# Recognition of a bacterial toxin by a nanobody

A protein surface that mixes oily side chains, charged groups and exposed backbone poses several chemical problems at once. A partner must cover the nonpolar parts closely while leaving the polar parts either in water or paired with suitable groups. The surface here belongs to a Comamonadaceae protein annotated as the cytotoxic translational repressor of a toxin-antitoxin stability system, and the binder is a 120-residue nanobody. All structures and effects on binding described here come from prediction, not from laboratory measurement.

Target sequence: MAGGFRVVGRTDRFKKDFARLDAQQQQAVLECIRDLALNPIPTVRRYHCVSNKRPKVYSLDVFPNHSYKMTIQIEGSDVTLRRVGTHKSIDGNP

Starting nanobody: QVQLQESGGGLVQPGGSLRLSCAASGSSISNMFVGWYRQAPGKQREQVATILGNILEVYADSVKGRFTISRDNAKNTVYLQMNSLKPEDTAVYYCNAVEFTRSGGYGESWGQGTQVTVSS

Co-folded model of the target and the binder:
């Protein structure tokens, strides 16, 4: 089981992605970020590895309908926020 | 446990400004989600602004460009600078802090609230 993460930063791309979201979407992203600290991460987030390269990249769902994803990279328990956006935009370039 | 005390509310004319303070004690807020919520009579409590460390700030659409959330870690305090106030901003403003527990849950604390009234 995975969780208990600490968010220590975000990429410049995440900042740009986040700024394009509306207020409802930004609020949902904050809730998704809060869930990273839970142990285990709630199953509705569908936390899973999407790249085994270095660094490893993981994905979480932002909404229950799976329309938006947030990607992260992990070093130990420290998380950097990578991307956020629609399922289509994230799956091609996580 | 973190304890929160709001201050800075009051009566102000439309177009005016107020700065709310949320002073925390008992624990450092440096890695907590700290936010401002408000509740007007007959309405549901709504999020106004949230700050997560130095990482993200989120605002409700109704306050973007007018309100600014900020943090002073040395004073263990979060601020809400409210500019260009409108009668629609009249509400009780609450500070909220979410602390991640070592067991993987949330610790949530609320202040008592401070009244903001925007009226001629």
């Amino acid at each position: 089981m995975a969780g208990g993460f600490r968010v220590v930063g975000r990429t410049d791309r995440f900042k740009k992605d986040f700024a394009r979201l509306d207020a409802q979407q930004q609020q949902a992203v904050l809730e998704c970020i809060r869930d990273l600290a839970l142990n285990p991460i709630p199953t509705v987030r569908r936390y899973h590895c999407v790249s085994n390269k270095r660094p490893k990249v993981y994905s979480l769902d932002v909404f229950p309908n799976h329309s938006y994803k947030m990607t992260i990279q992990i070093e130990g328990s420290d998380v950097t926020l990578r991307r956020v956006g629609t399922h289509k935009s994230i799956d091609g370039n996580p | 446990q973190v304890q929160l005390q709001e201050s800075g509310g009051g009566l102000v004319q439309p177009g005016g400004s107020l700065r709310l303070s949320c002073a925390a004690s008992g624990s450092s807020i440096s890695n907590m989600f700290v936010g401002w919520y408000r509740q007007a009579p007959g309405k549901q409590r709504e999020q106004v602004a949230t700050i997560l460390g130095n990482i993200l700030e989120v605002y409700a659409d109704s306050v973007k460009g007018r309100f600014t959330i900020s943090r002073d870690n040395a004073k263990n305090t979060v601020y809400l600078q409210m500019n260009s106030l409108k009668p629609e901003d009249t509400a009780v403003y609450y500070c909220n802090a979410v602390e991640f527990t070592r067991s993987g849950g949330y610790g949530e604390s609320w202040g008592q609230g401070t009244q903001v009234t925007v009226s001629s």

Residues are numbered sequentially along each chain, without antibody numbering conventions. The target presents Phe18, Gln26, Gln27, Leu30, Ile33, Arg34 and Ala37 on helices, beside a loop running through Arg6, Val7, Val8, Gly9 and Arg10. Each variant is compared with the baseline, the best design up to that point.

## Val58Asn

This swap is expected to hurt. In the baseline, Val58 in the nanobody's CDR2 rests against target Phe18, Gln26 and Leu30; with asparagine, no reliable complex is predicted. An amide pays to shed its water, and two of these neighbours can offer no side-chain hydrogen bond in return, which probably explains the loss.

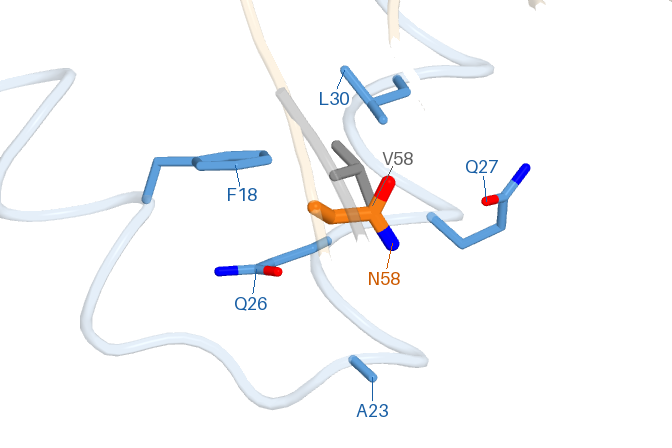
Val58Asn near target Phe18, Gln26 and Leu30, with the old side chain gray, the new one orange and target residues blue. In every panel, a dashed line is a polar contact in that particular model; the text follows the consensus of the predictions, so the two can differ.

## Thr50Trp

Tryptophan at CDR2 position 50 underperforms in silico. The original threonine lies against target Leu30, whereas the variant has no dependable binding pose. An indole suits nonpolar surfaces in general, but may need more room than this spot provides.

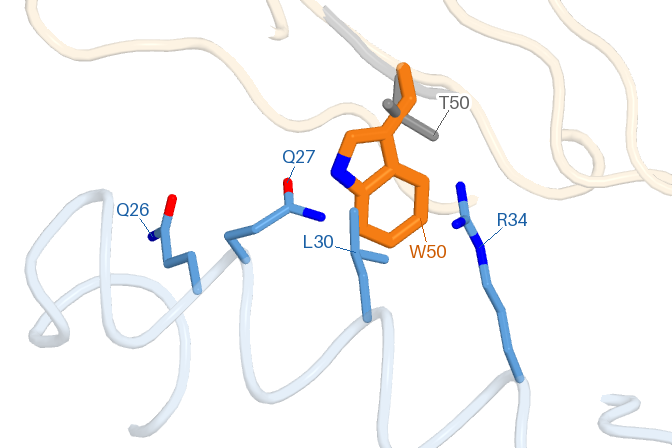
Thr50Trp laid onto the earlier pose, near target Gln27, Leu30 and Arg34.

## Phe33Ile, Leu56Pro and Thr101Leu

Together, these three swaps are expected to hurt. In the baseline, CDR1 Phe33 covers target Leu30, Ile33 and Arg34, CDR2 Leu56 meets target Phe18, and CDR3 Thr101 makes no lasting contact. The variant cannot be placed on the target with confidence. Two packing residues change at once and proline constrains the backbone, so no single swap can be blamed.

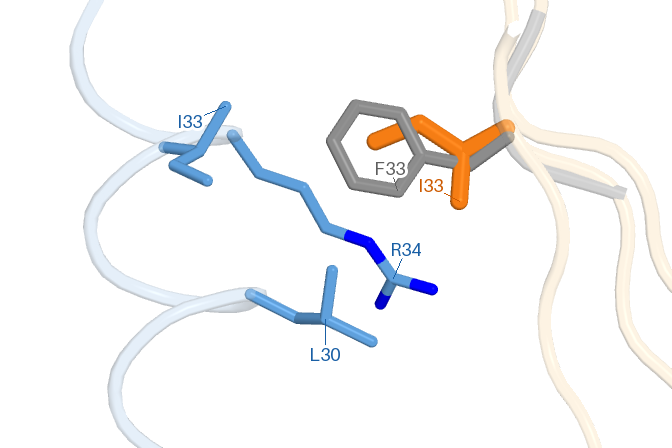
Phe33Ile laid onto the earlier pose, beside target Leu30, Ile33 and Arg34.

## Leu52Tyr

Tyrosine here performs about as well as the baseline in silico. Leu52 in CDR2 only grazes target Ile33, while the new ring leans on target Val7. In CDR3, Arg102 gains a hydrogen bond to the backbone of target Gly4 but comes near the like charge of target Arg6, and Tyr106 leaves target Leu38. Gains and losses may cancel, and the swap is not kept.

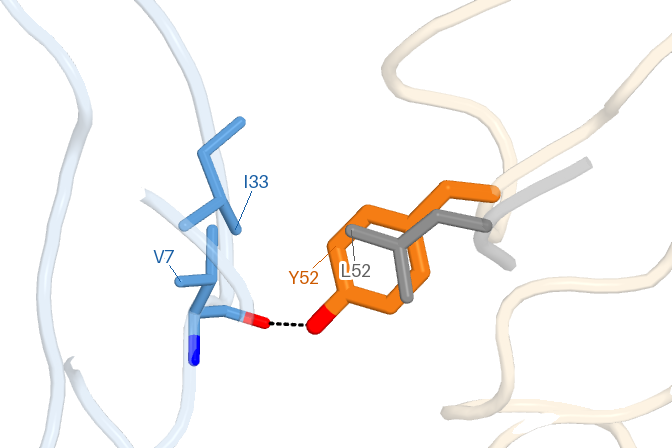
Leu52Tyr with target Val7 and Ile33.

## Asn54Asp

Little change in binding is expected from this swap. Neither side chain at CDR2 position 54 holds a steady contact with the target, so the added charge presumably stays in water. The baseline retains asparagine.

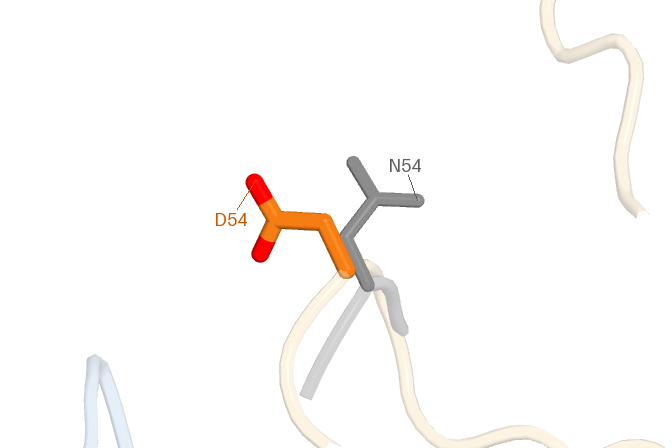
Asn54Asp, with no target residue close enough to draw.

## Ile55Pro

The proline variant underperforms in silico. CDR2 Ile55 lies along Val7, Val8 and Arg10 of the target loop, and without it the predicted arrangement becomes uncertain. Proline has less reach and restricts the backbone; either could spoil the fit against this loop.

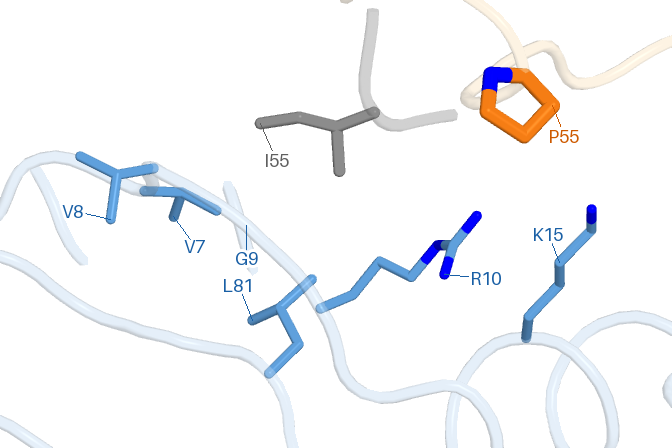
Ile55Pro laid onto the earlier pose, beside target Val7, Val8, Gly9 and Arg10.

## Val58Pro, Phe100Arg and Gly104Pro

This combination is expected to hurt. Besides the nonpolar contacts of Val58, the baseline has CDR3 Phe100 against target Arg34 and Ala37, and a backbone hydrogen bond between its Gly104 and target Asn39. No credible pose survives the swaps. Two prolines and a positive charge introduced near a target arginine are all plausible liabilities, but their effects cannot be separated.

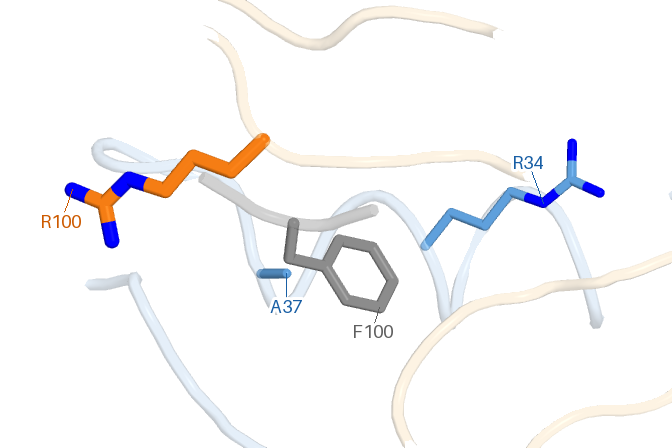
Phe100Arg laid onto the earlier pose, near target Arg34 and Ala37.

## Tyr106Ser

Serine at CDR3 position 106 is expected neither to help nor to hurt. Tyrosine packs against target Leu38, which serine scarcely reaches, while nanobody Phe100 picks up a contact with target Arg6. The Leu38 contact seems dispensable in this design. With no gain from the swap, Tyr106 stays.

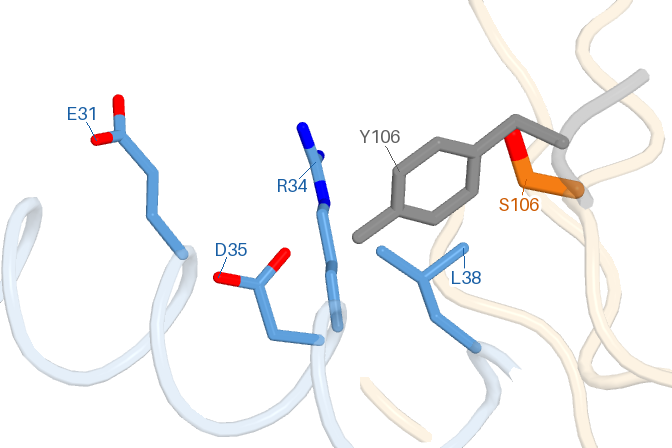
Tyr106Ser near target Arg34, Asp35 and Leu38.

## Leu56Ala

Shortening this CDR2 side chain is expected to hurt. Leucine reaches target Phe18, but the alanine variant finds no convincing pose. A lone methyl group probably leaves a gap against the target's nonpolar surface.

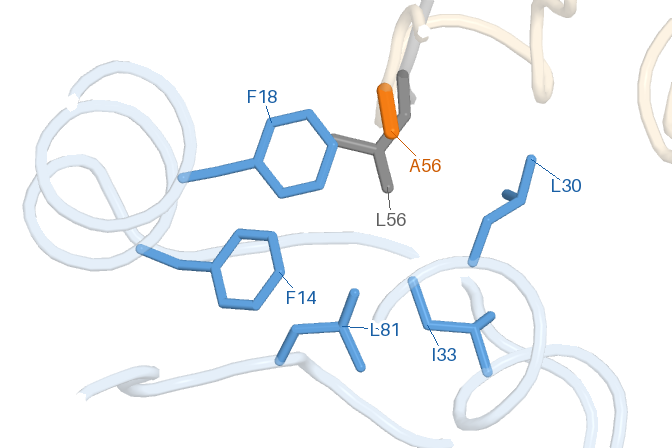
Leu56Ala near target Phe14, Phe18 and Leu30.

## Phe33Met

Methionine outperforms the baseline by a wide margin in silico. The phenylalanine touches target Leu30, Ile33 and Arg34; methionine keeps the latter two. Around it, nanobody Asn96 gains a hydrogen bond to target Arg34, Glu108 forms a salt bridge with the same arginine, and Phe100 reaches target Val7. A slimmer, flexible side chain may preserve nonpolar packing while letting Arg34 meet polar partners. Met33 enters the baseline.

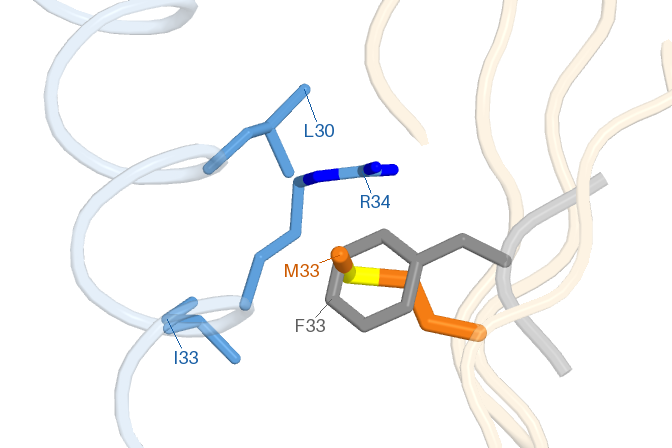
Phe33Met against target Leu30, Ile33 and Arg34.

## Leu52Tyr in the Met33 background

This time the tyrosine is expected to help greatly. Leu52 in the current baseline already touches target Val7; tyrosine packs against both Val7 and Ile33 of the target and hydrogen-bonds to the Val7 backbone. Nanobody Gly105 gains a backbone hydrogen bond with target Ala37, Val58 meets target Gln26, and Tyr106 settles against target Arg34. The Asn96 hydrogen bond and the contact of Phe100 with Val7 are lost.

The same swap makes no difference alongside Phe33, where the bond to Val7 does not form. Met33 apparently permits a geometry in which both ring and hydroxyl are useful, so a swap's value can depend on its neighbours. Tyr52 is carried forward.

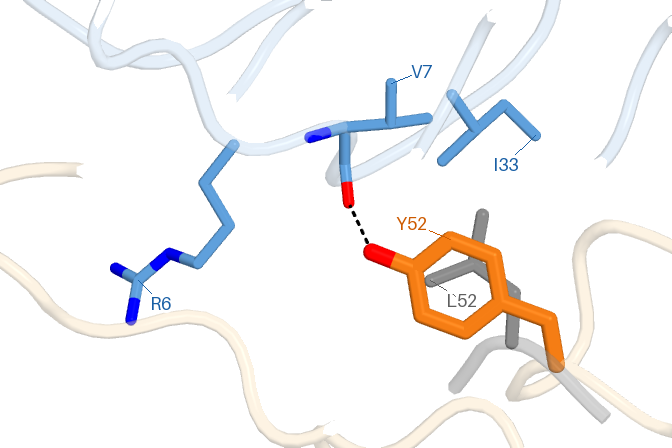
Leu52Tyr beside target Arg6, Val7 and Ile33.

## Thr50Phe

The variant underperforms badly in silico. Phenylalanine touches target Leu30 just as threonine does, but three other nanobody residues lose packing: Gln47 against target Gln27, Leu56 against Phe14, and Phe100 against Ile33. A new contact between framework Asp61 and target Ala23 does not compensate. As with tryptophan, excess bulk is the likely fault, here seeming to nudge the surfaces apart.

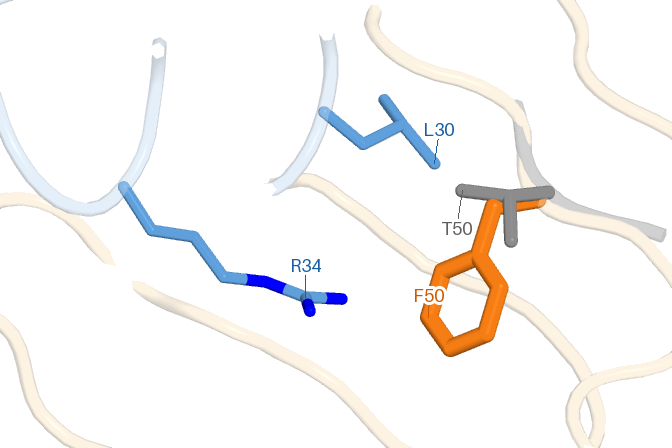
Thr50Phe near target Leu30 and Arg34.

## Ile55Trp

In silico, tryptophan roughly ties with isoleucine. It keeps the contacts with target Val7 through Arg10, reaches target Leu81 and hydrogen-bonds to the backbone of target Val8. Nanobody Asp61 also meets target Ala23, but Met33 loses target Arg34 and Leu56 loses target Phe14. The position evidently has room for a large ring, though the local gains may be paid for elsewhere. Ile55 remains.

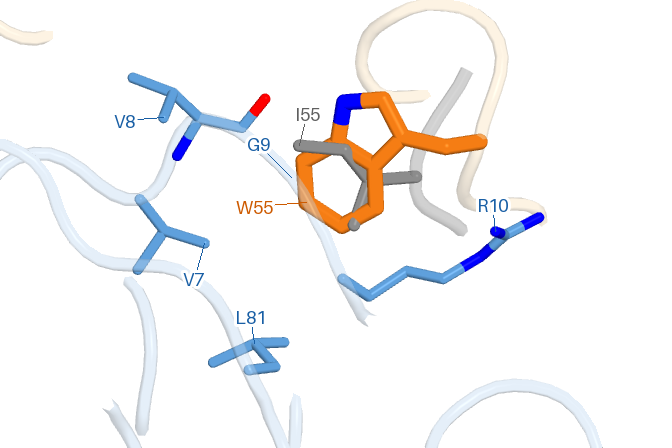
Ile55Trp along target Val7, Val8, Gly9, Arg10 and Leu81.

## Phe100Ile

This swap is expected to hurt severely. Phe100 now spans target Arg6, Ile33, Arg34 and Ala37, whereas isoleucine reaches only Ala37. Nanobody Val98 gains a contact with target Arg34, but Tyr52 loses its bond to the Val7 backbone. Hydrophobicity alone appears insufficient: a broad, flat ring can bridge loop and helix and lie against arginine side chains.

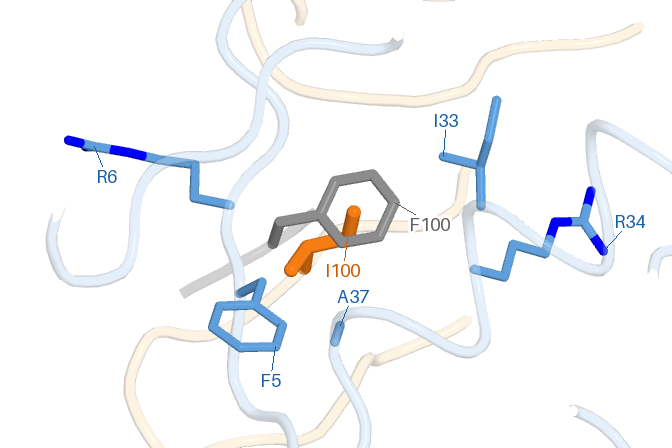
Phe100Ile among target Arg6, Ile33, Arg34 and Ala37.

## Thr50Asp

Aspartate at position 50 underperforms sharply in silico. Threonine's contact with target Leu30 gives way to a complex with no well-defined pose. Size is an unlikely cause this time; burying a carboxylate against leucine is probably too costly. Taken with the two aromatic swaps, this suggests a position that needs to be both small and uncharged.

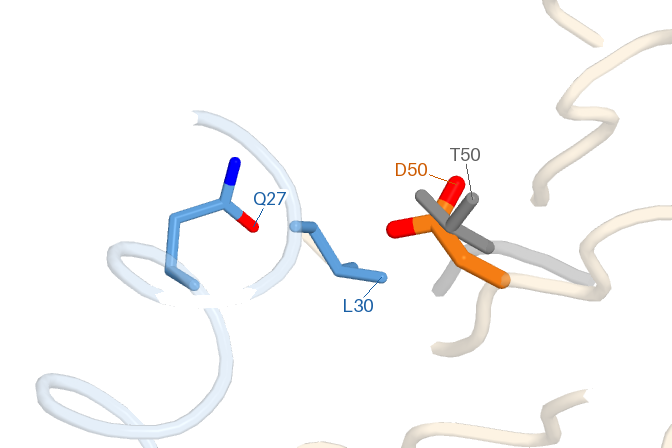
Thr50Asp near target Gln27 and Leu30.

## Ser30Lys, Glu57Ile and Ser103Arg

The three swaps together outperform the baseline in silico. Nanobody positions 30 in CDR1 and 103 in CDR3 make no steady contact before or after, and CDR2 position 57 only brushes target Phe18 and Gln26 in either form. Nanobody Arg102 gains packing against target Arg6, while Met33, Leu56 and Tyr106 lose contacts with target Arg34, Phe14 and Leu38, respectively. These contacts do not explain the improvement, and no one swap can take the credit. All three join the baseline.

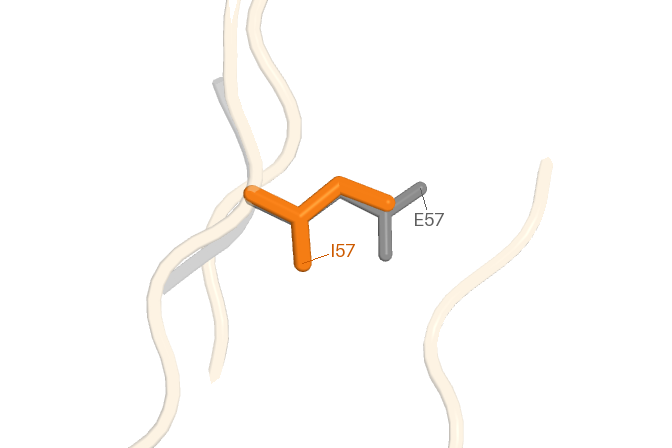
Glu57Ile, with no target residue close enough to draw.

## Tyr52Arg

Arginine at position 52 is expected to hurt a great deal. Tyrosine's packing against target Val7 and Ile33 disappears along with its backbone hydrogen bond, and the nanobody adopts a different pose in which Arg52 hydrogen-bonds to target Gln26. A charged group probably suits the original nonpolar niche poorly. The baseline keeps Tyr52.

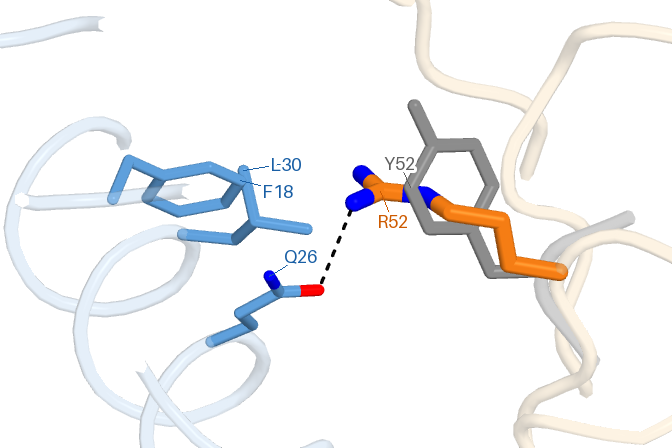
Tyr52Arg with the old binder laid onto the new pose, near target Phe18, Gln26 and Leu30.

## The resulting design

The best design carries Ser30Lys, Phe33Met, Leu52Tyr, Glu57Ile and Ser103Arg. It far outperforms the starting nanobody in silico, and its interface is predicted with confidence.

Final nanobody: QVQLQESGGGLVQPGGSLRLSCAASGSSIKNMMVGWYRQAPGKQREQVATIYGNILIVYADSVKGRFTISRDNAKNTVYLQMNSLKPEDTAVYYCNAVEFTRRGGYGESWGQGTQVTVSS

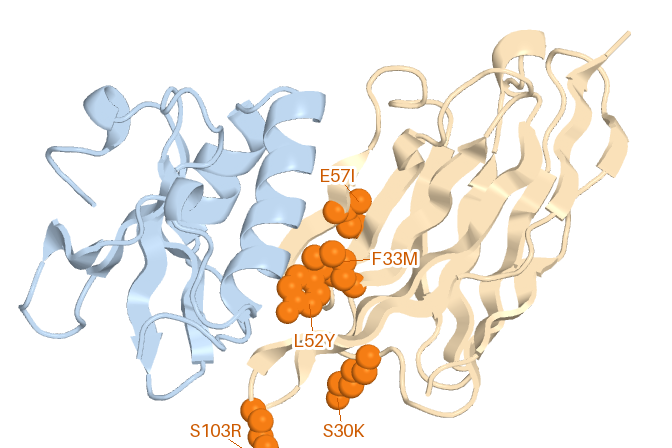
The final complex, with the target pale blue, the nanobody pale orange and side chains that differ from the start shown as orange spheres.

## What this target asks of a binder

The predictions favor closely fitted, mostly nonpolar side chains over the target's Phe18, Leu30 and Ile33. On the nanobody, that means flexible methionine at 33, a small neutral threonine at 50, leucine at 56 and valine at 58. Along the target loop, position 55 takes an ample hydrophobic residue, isoleucine or tryptophan.

Two aromatic residues link that loop to the helix. Tyr52, in the company of Met33, packs against target Val7 and Ile33 and bonds to the Val7 backbone, while Phe100 stretches from target Arg6 to Ala37. Modelled polar contacts complete the interface, pairing nanobody Glu108 with target Arg34, Gln47 with Gln27, and the Gly105 backbone with that of Ala37, although none is probed by a swap of its own.

Nanobody positions 54 and 106 tolerate the swaps tried in the starting design. The predictions argue against bulky rings or a negative charge at 50, arginine at 52, proline at 55, truncation at 56, a polar amide at 58, and exchanging the ring at 100 for a branched aliphatic side chain.